Student: The target is a DUF1871 family protein from Paenibacillus.

Target sequence: MGEHPSTSQIAILKQKYTELYPQAEALVNAWDPVGLIGGGAPPDEYDCITVQLLELLDQGKNAAEIYQFILQELYDHFGMGLNTVKEENLGPYIRKHKDFSSAIVHWYEELNLTVDLD

Starting minibinder: LDEKKIAKLYKQNKKQIKKLKKLSFEELSDETIDFVMFVHADVINGLDGEGVLKNLKKMPKKQRMKLAKKVFDAHRDKIYDFLIKNEKKLLKIN

Predicted structure:
């Protein structure tokens, strides 16, 4: 899935994930991989990434698969591939994105554990 | 070396940079837009600014300009403040 969703596809996916979307959005915006939210961008700035993450989580992707998606998305969407990371920043950069990948998978898995019928 | 690159680009774009808070994105030259993206990548995100620009040039121009507008809108003031705060140093670098 290398293509980015259109504006109408993003709206459809936000509707599909209505109950989860505020929490997923909060996680993505806290991660803020290029600093856009910290610079004052609106909270929907990362909608393209957020809807795709929810699709991948719904497909059962693990943290390593999410990490690879994130690296590819940062390259494709922002030009920010690993080969552009300064040597002194490489360790913290990798850790930041791996930690986010683990956190969002953990968040989604905890929801699945609580989705059981009462 | 990053300071040498930033200093060179600042000198080339100083006129528009000094007006950065007064200009709309559409008034910026392509060269100044590239410099804004360089500073965003290199200074704000700790990346190789030239490498990021090379990757961005592989995108369709429409997509690249849409991203550049988002960066400008989000970071204009931070980029302006960084460059103006460091202007004396940047002008002295050869």
């Amino acid at each position: 899935m290398g293509e980015h969703p259109s504006t109408s596809q993003i709206a459809i996916l936000k509707q599909k994930y209505t109950e989860l979307y505020p929490q997923a959005e909060a996680l993505v915006n806290a991660w803020d991989p290029v600093g856009l939210i910290g610079g004052g961008a609106p909270p929907d700035e990362y909608d393209c990434i957020t809807v795709q993450l929810l699709e991948l989580l719904d497909q059962g992707k693990n943290a390593a698969e999410i990490y690879q998606f994130i690296l590819q998305e940062l390259y494709d969407h922002f030009g920010m591939g690993l080969n552009t990371v300064k040597e002194e920043n490489l360790g913290p950069y990798i850790r930041k994105h791996k930690d986010f990948s683990s956190a969002i998978v953990h968040w989604y898995e905890e929801l699945n554990l609580t989705v059981d019928l009462d | 070396l990053d300071e040498k690159k930033i200093a060179k680009l600042y000198k080339q774009n100083k006129k528009q940079i000094k007006k950065l808070k007064k200009l709309s994105f559409e008034e910026l030259s392509d060269e100044t837009i590239d410099f804004v993206m360089f500073v965003h990548a290199d200074v704000i995100n700790g990346l190789d600014g030239e490498g990021v620009l090379k990757n961005l040039k592989k995108m369709p121009k429409k997509q690249r300009m849409k991203l550049a507008k988002k960066v400008f809108d989000a970071h204009r003031d931070k980029i302006y403040d960084f460059l103006i705060k460091n202007e004396k140093k940047l002008l002295k670098i050869n």

All structures and binding effects here come from computation, not measurement.

Binder loop residue D48 rests against target T84, and their backbones share a hydrogen bond. Is this binder improved by D48Y?

Tutor: It appears not; predicted binding worsens greatly. The tyrosine reaches target M80, T84, V85 and Y93, but binder N45 loses M80, and binder L47 loses both M80 and T84. Despite some new contacts elsewhere, the ring probably displaces useful packing.

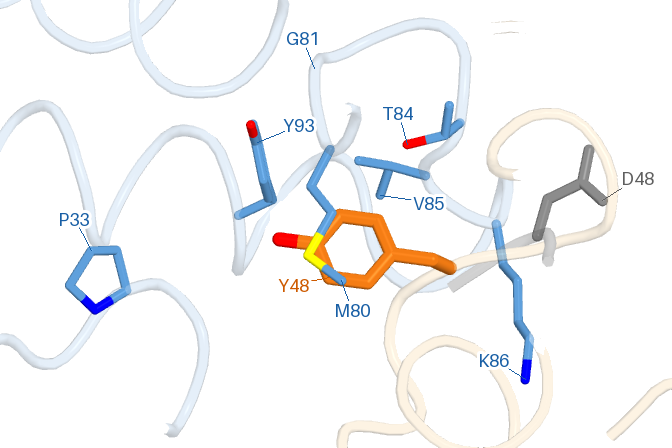
D48Y near target M80, T84, V85 and Y93, with the old binder overlaid on the new pose, the old side chain gray, the new one orange and target residues blue. The close-ups each come from a single predicted structure, whose polar contacts are dashed; a bond that most other predictions lack is treated as absent in the text.

Student: Binder A74, in helix 4, sits against target L36 and G39. Is A74R likely to make the binder stickier?

Tutor: No, likely less sticky. Arginine gives up both contacts and lies against target A41 instead, suggesting that it is too long for the spot alanine fills.

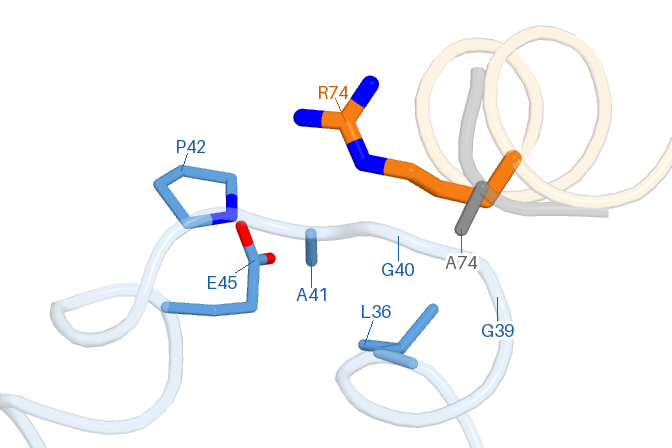
A74R with target L36, G39 and A41.

Student: Binder L56, in helix 3, touches target F78. Which binds more tightly, the L56F variant or the parent sequence?

Tutor: The parent sequence is predicted to. Phenylalanine finds no lasting target contact, and neighbouring binder N55 stops packing against target Y75. The rigid ring may not fit where leucine does.

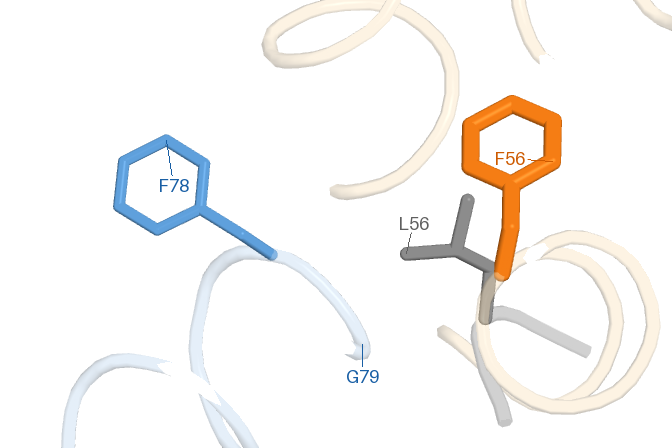
L56F with target F78 and G79.

Student: Binder loop residue D2 has no steady target partner, while A74 meets target L36 and G39. Would you expect D2T/A74K to destabilise the complex?

Tutor: Yes, it is likely strongly destabilised. Threonine only grazes target K86, and lysine shifts to target G40 and A41. The mutations aren't separated, but the resemblance to A74R suggests trouble with long, positive side chains at 74.

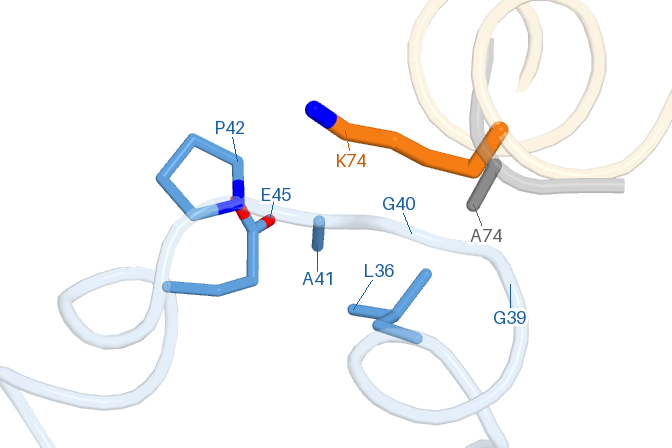
A74K with target L36, G39, G40 and A41.

Student: Binder V71, in helix 4, just brushes target L36. Does V71L improve the binder?

Tutor: It appears not; predicted binding hardly changes. Leucine packs against target L36 and binder L47 gains target Y93, but binder N45 loses its hydrogen bond to target V34. Gains and losses may cancel, and valine stays.

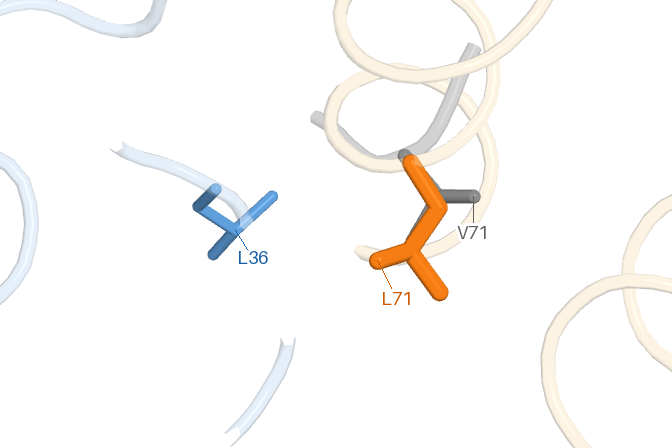
V71L beside target L36.

Student: Binder D42, in helix 2, forms a salt bridge with target K86, and the backbone of binder loop residue G46 hydrogen-bonds to target N89. Is D42E/G46N likely to make the binder stickier?

Tutor: Yes, likely stickier, and both mutations enter the parent sequence. Glutamate keeps the salt bridge, while asparagine only skims target K86 and N89. The longer acid may reach the lysine more comfortably, though neither mutation can be credited alone.

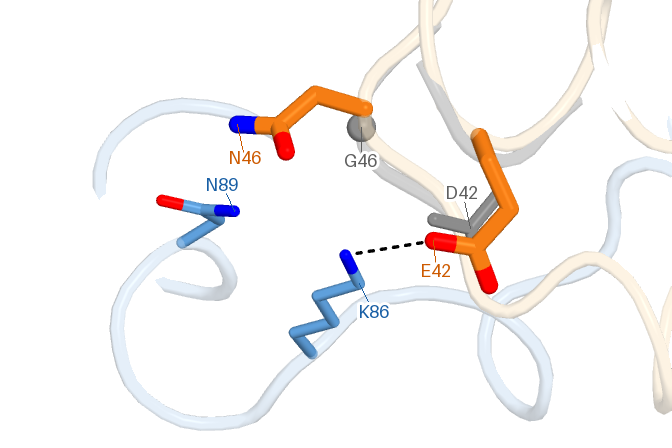
D42E/G46N with target K86 and N89.

Student: Binder N55, in helix 3, lies against target Y75 and G79, hydrogen-bonding to the G79 backbone and to target N83. Which binds more tightly, the N55Q variant or the new parent sequence?

Tutor: The parent sequence, by prediction. Glutamine keeps that packing but trades those hydrogen bonds for one to target Y75. Its extra methylene probably carries the amide past its original partners.

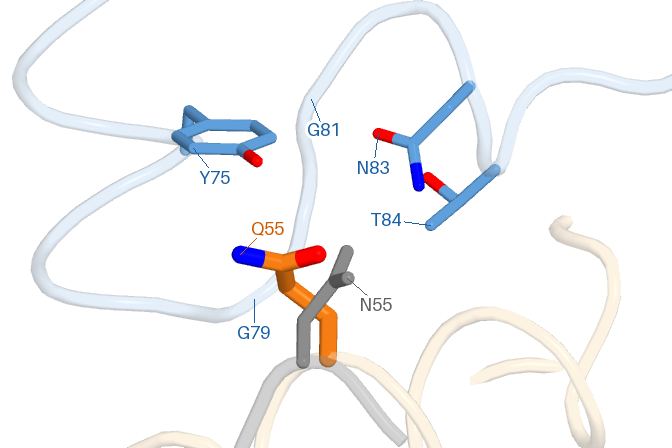
N55Q with target Y75, G79 and N83.

Student: Binder L1 grazes target K86, and binder K58, in helix 3, hydrogen-bonds to target Y75. Would you expect L1W/K58R to destabilise the complex?

Tutor: Yes, it is likely destabilised. Tryptophan still grazes K86 and arginine still bonds to Y75, so the contacts don't explain the decline.

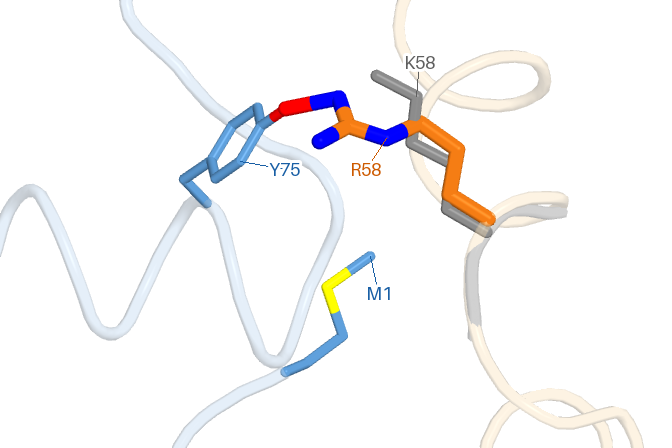
K58R with target M1 and Y75.

Student: Binder loop residue L47 nestles against target M80, T84 and V85. Is the binder improved by L47V?

Tutor: It appears not; modelled binding worsens. Valine retains M80 and T84 but misses V85, and binder L56 loses target F78. A side chain that branches next to the backbone may fit this largely nonpolar patch poorly.

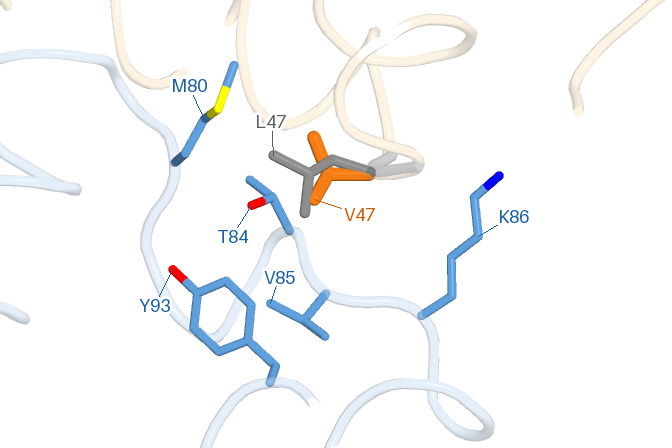
L47V with target M80, T84 and V85.

Student: Binder N46 lightly touches target K86 and N89, while binder N55 engages target Y75, G79 and N83. Is N46F/N55H likely to make the binder stickier?

Tutor: No, likely far less sticky. No reliable bound arrangement emerges, so the new contacts are unknown. Disrupting the hydrogen bonds of N55 is a plausible cause, but the phenylalanine could also contribute.

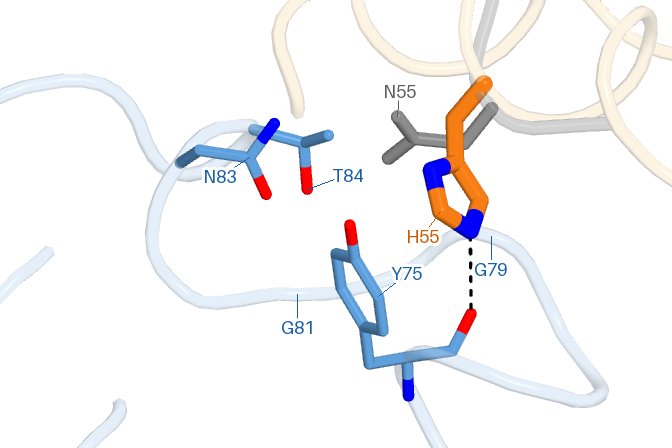
N55H with target Y75, G79 and N83.

Student: Binder G51, in helix 3, scarcely reaches target T84. Compare the G51E variant with the parent sequence: which binds more tightly?

Tutor: Neither; they look equivalent in the predictions. Glutamate leans on T84, but binder L56 loses target F78 and G79, perhaps offsetting the gain. Glycine stays.

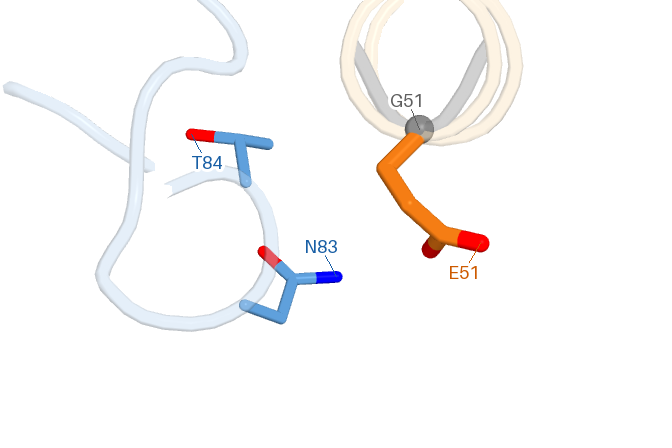
G51E with target N83 and T84.

Student: Binder N45, in helix 2, hydrogen-bonds to the target's V34 backbone and contacts V34 and M80. Would you expect N45R to destabilise the complex?

Tutor: Yes, it is likely destabilised. Arginine keeps the packing but bonds to the target's P33 backbone instead and approaches target K96. The shifted bond and repulsion between positive charges may both cost something.

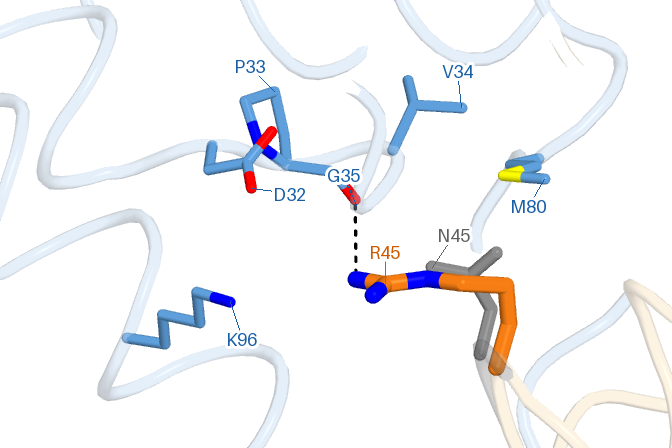
N45R with target P33, V34, M80 and K96.

Student: Binder E42 pairs with target K86, and binder V52, in helix 3, rests on target T84. Does E42H/V52E improve the binder?

Tutor: It appears not; predicted binding falls sharply. Histidine loses the salt bridge, and the new glutamate only brushes target F78, G79, M80 and T84. Removing a charge pair and putting an acid beside a mostly nonpolar surface could each hurt.

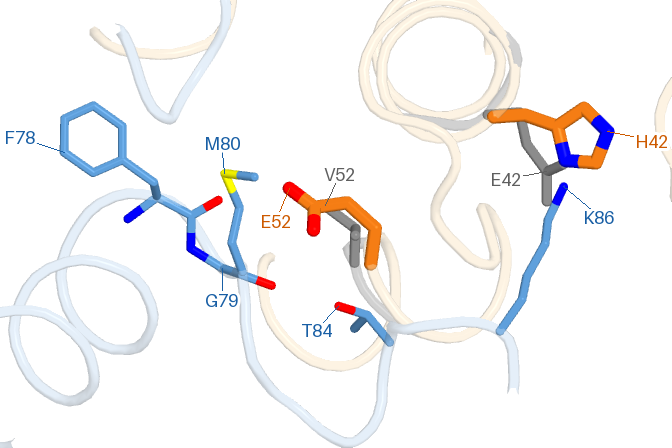
E42H/V52E with target F78, M80, T84 and K86.

Student: Binder N45 hydrogen-bonds to the target backbone at V34, and binder H75, in helix 4, does so at G35. Is N45F/H75F likely to make the binder stickier?

Tutor: No, likely less sticky. Binder F45 covers target P33, V34, G35 and M80, and binder F75 meets target G35, L36 and G39. Neither ring can supply the lost hydrogen bonds, and the added packing apparently doesn't compensate.

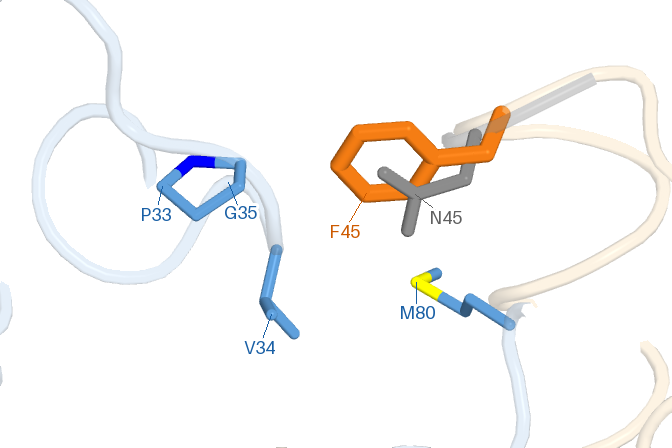
N45F with target P33, V34, G35 and M80.

Student: In the current parent sequence, L56 contacts target F78 and G79. Which binds more tightly, that sequence or the L56W variant?

Tutor: The parent sequence is expected to. Tryptophan holds no steady target contact, and binder K58 loses its bond to target Y75. As with phenylalanine, an aromatic ring seems too bulky here.

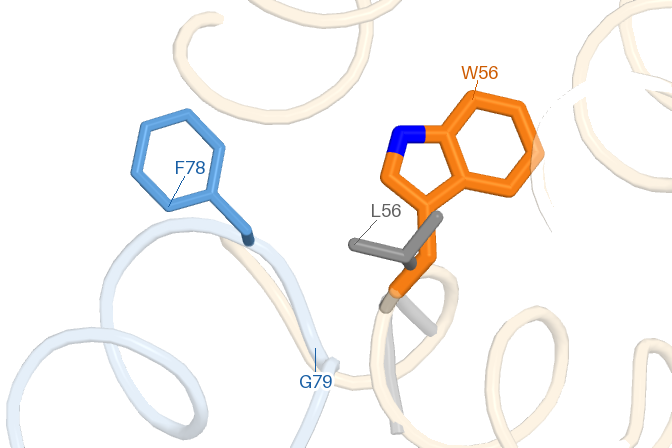
L56W with target F78 and G79.

Student: Returning to binder L47, against target M80, T84 and V85, would you expect L47I to destabilise the complex?

Tutor: Yes, likely by a lot. Like valine, isoleucine keeps M80 and T84 but misses V85, and binder N45 and L56 also lose packing. Since isoleucine matches leucine in size, the branch position probably matters.

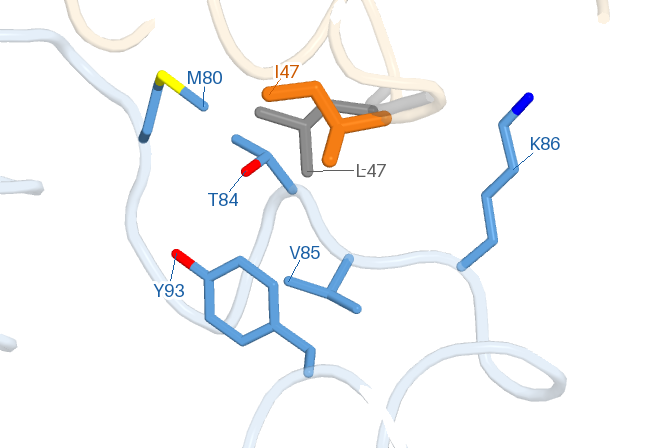
L47I with target M80, T84 and V85.

Student: Binder H75 hydrogen-bonds to the target's G35 backbone. Is the binder improved by H75N?

Tutor: It appears so; predicted binding improves, and H75N joins the parent sequence. Asparagine preserves the bond. Binder K78 gains target G39, binder A74 exchanges G39 for target A41, and binder K58 releases target Y75. The smaller polar group may let helix 4 settle better against the target.

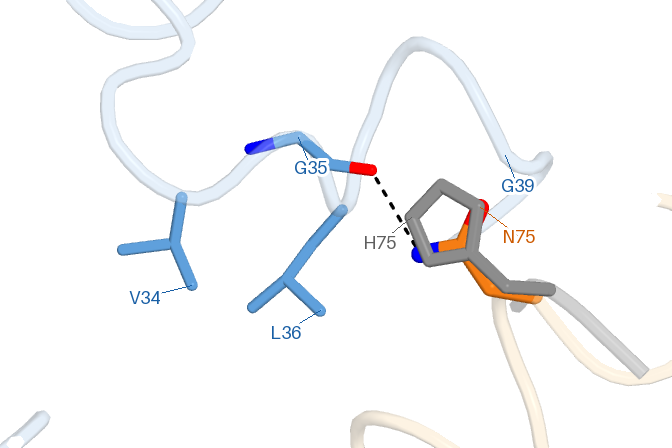
H75N with target V34, G35, L36 and G39.

Student: Binder L47 still meets target M80, T84 and V85, and binder N75 bonds to target G35. Is L47R/N75D likely to make the binder stickier?

Tutor: No, likely much less sticky. Arginine keeps leucine's partners and adds hydrogen bonds to target M80, G81, T84 and Y93, but aspartate loses the G35 bond. Unlike asparagine, charged aspartate cannot donate a hydrogen bond from its side chain, and partly burying arginine may be costly. Either mutation could be responsible.

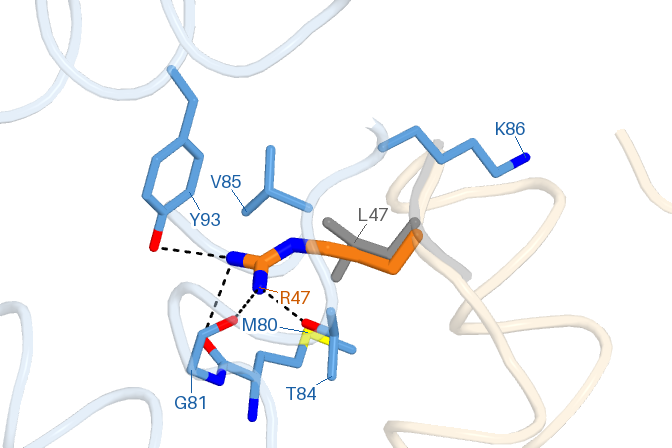
L47R with target M80, G81, T84, V85 and Y93.

Student: Which design is best overall?

Tutor: The one carrying D42E/G46N/H75N. It is predicted to bind far better than the starting binder, with a confidently modelled interface.

Final sequence: LDEKKIAKLYKQNKKQIKKLKKLSFEELSDETIDFVMFVHAEVINNLDGEGVLKNLKKMPKKQRMKLAKKVFDANRDKIYDFLIKNEKKLLKIN

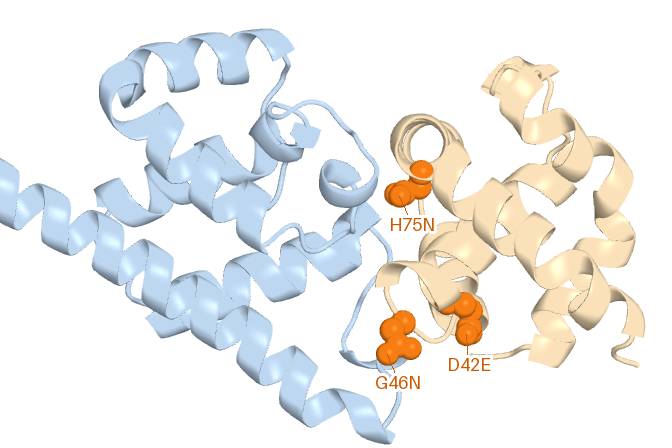
The final complex, with the target pale blue, the binder pale orange and the D42E/G46N/H75N side chains as orange spheres.

Student: What does this target want from a binder?

Tutor: The predictions favor compact polar side chains that hydrogen-bond to its backbone: asparagine at binder positions 45, 55 and 75, facing target V34, G79 and G35 respectively. They also favor an acid at binder 42 opposite target K86, with glutamate preferred when accompanied by asparagine at 46.

For packing, they favor leucine at binder 47 against target M80, T84 and V85, with binder D48 and V52 alongside on T84, and a small residue at binder 74 against target L36. Binder M59 and L67 on target F78, H40 on target V34 and K70 paired with target E45 also line the modelled interface, though no variant tests them.

They argue against early branching at binder 47, aromatic rings at 48 or 56, and long positive side chains at 45 or 74. Extra contacts alone are a poor guide: several variants add them while disturbing existing ones, and are predicted to bind less well.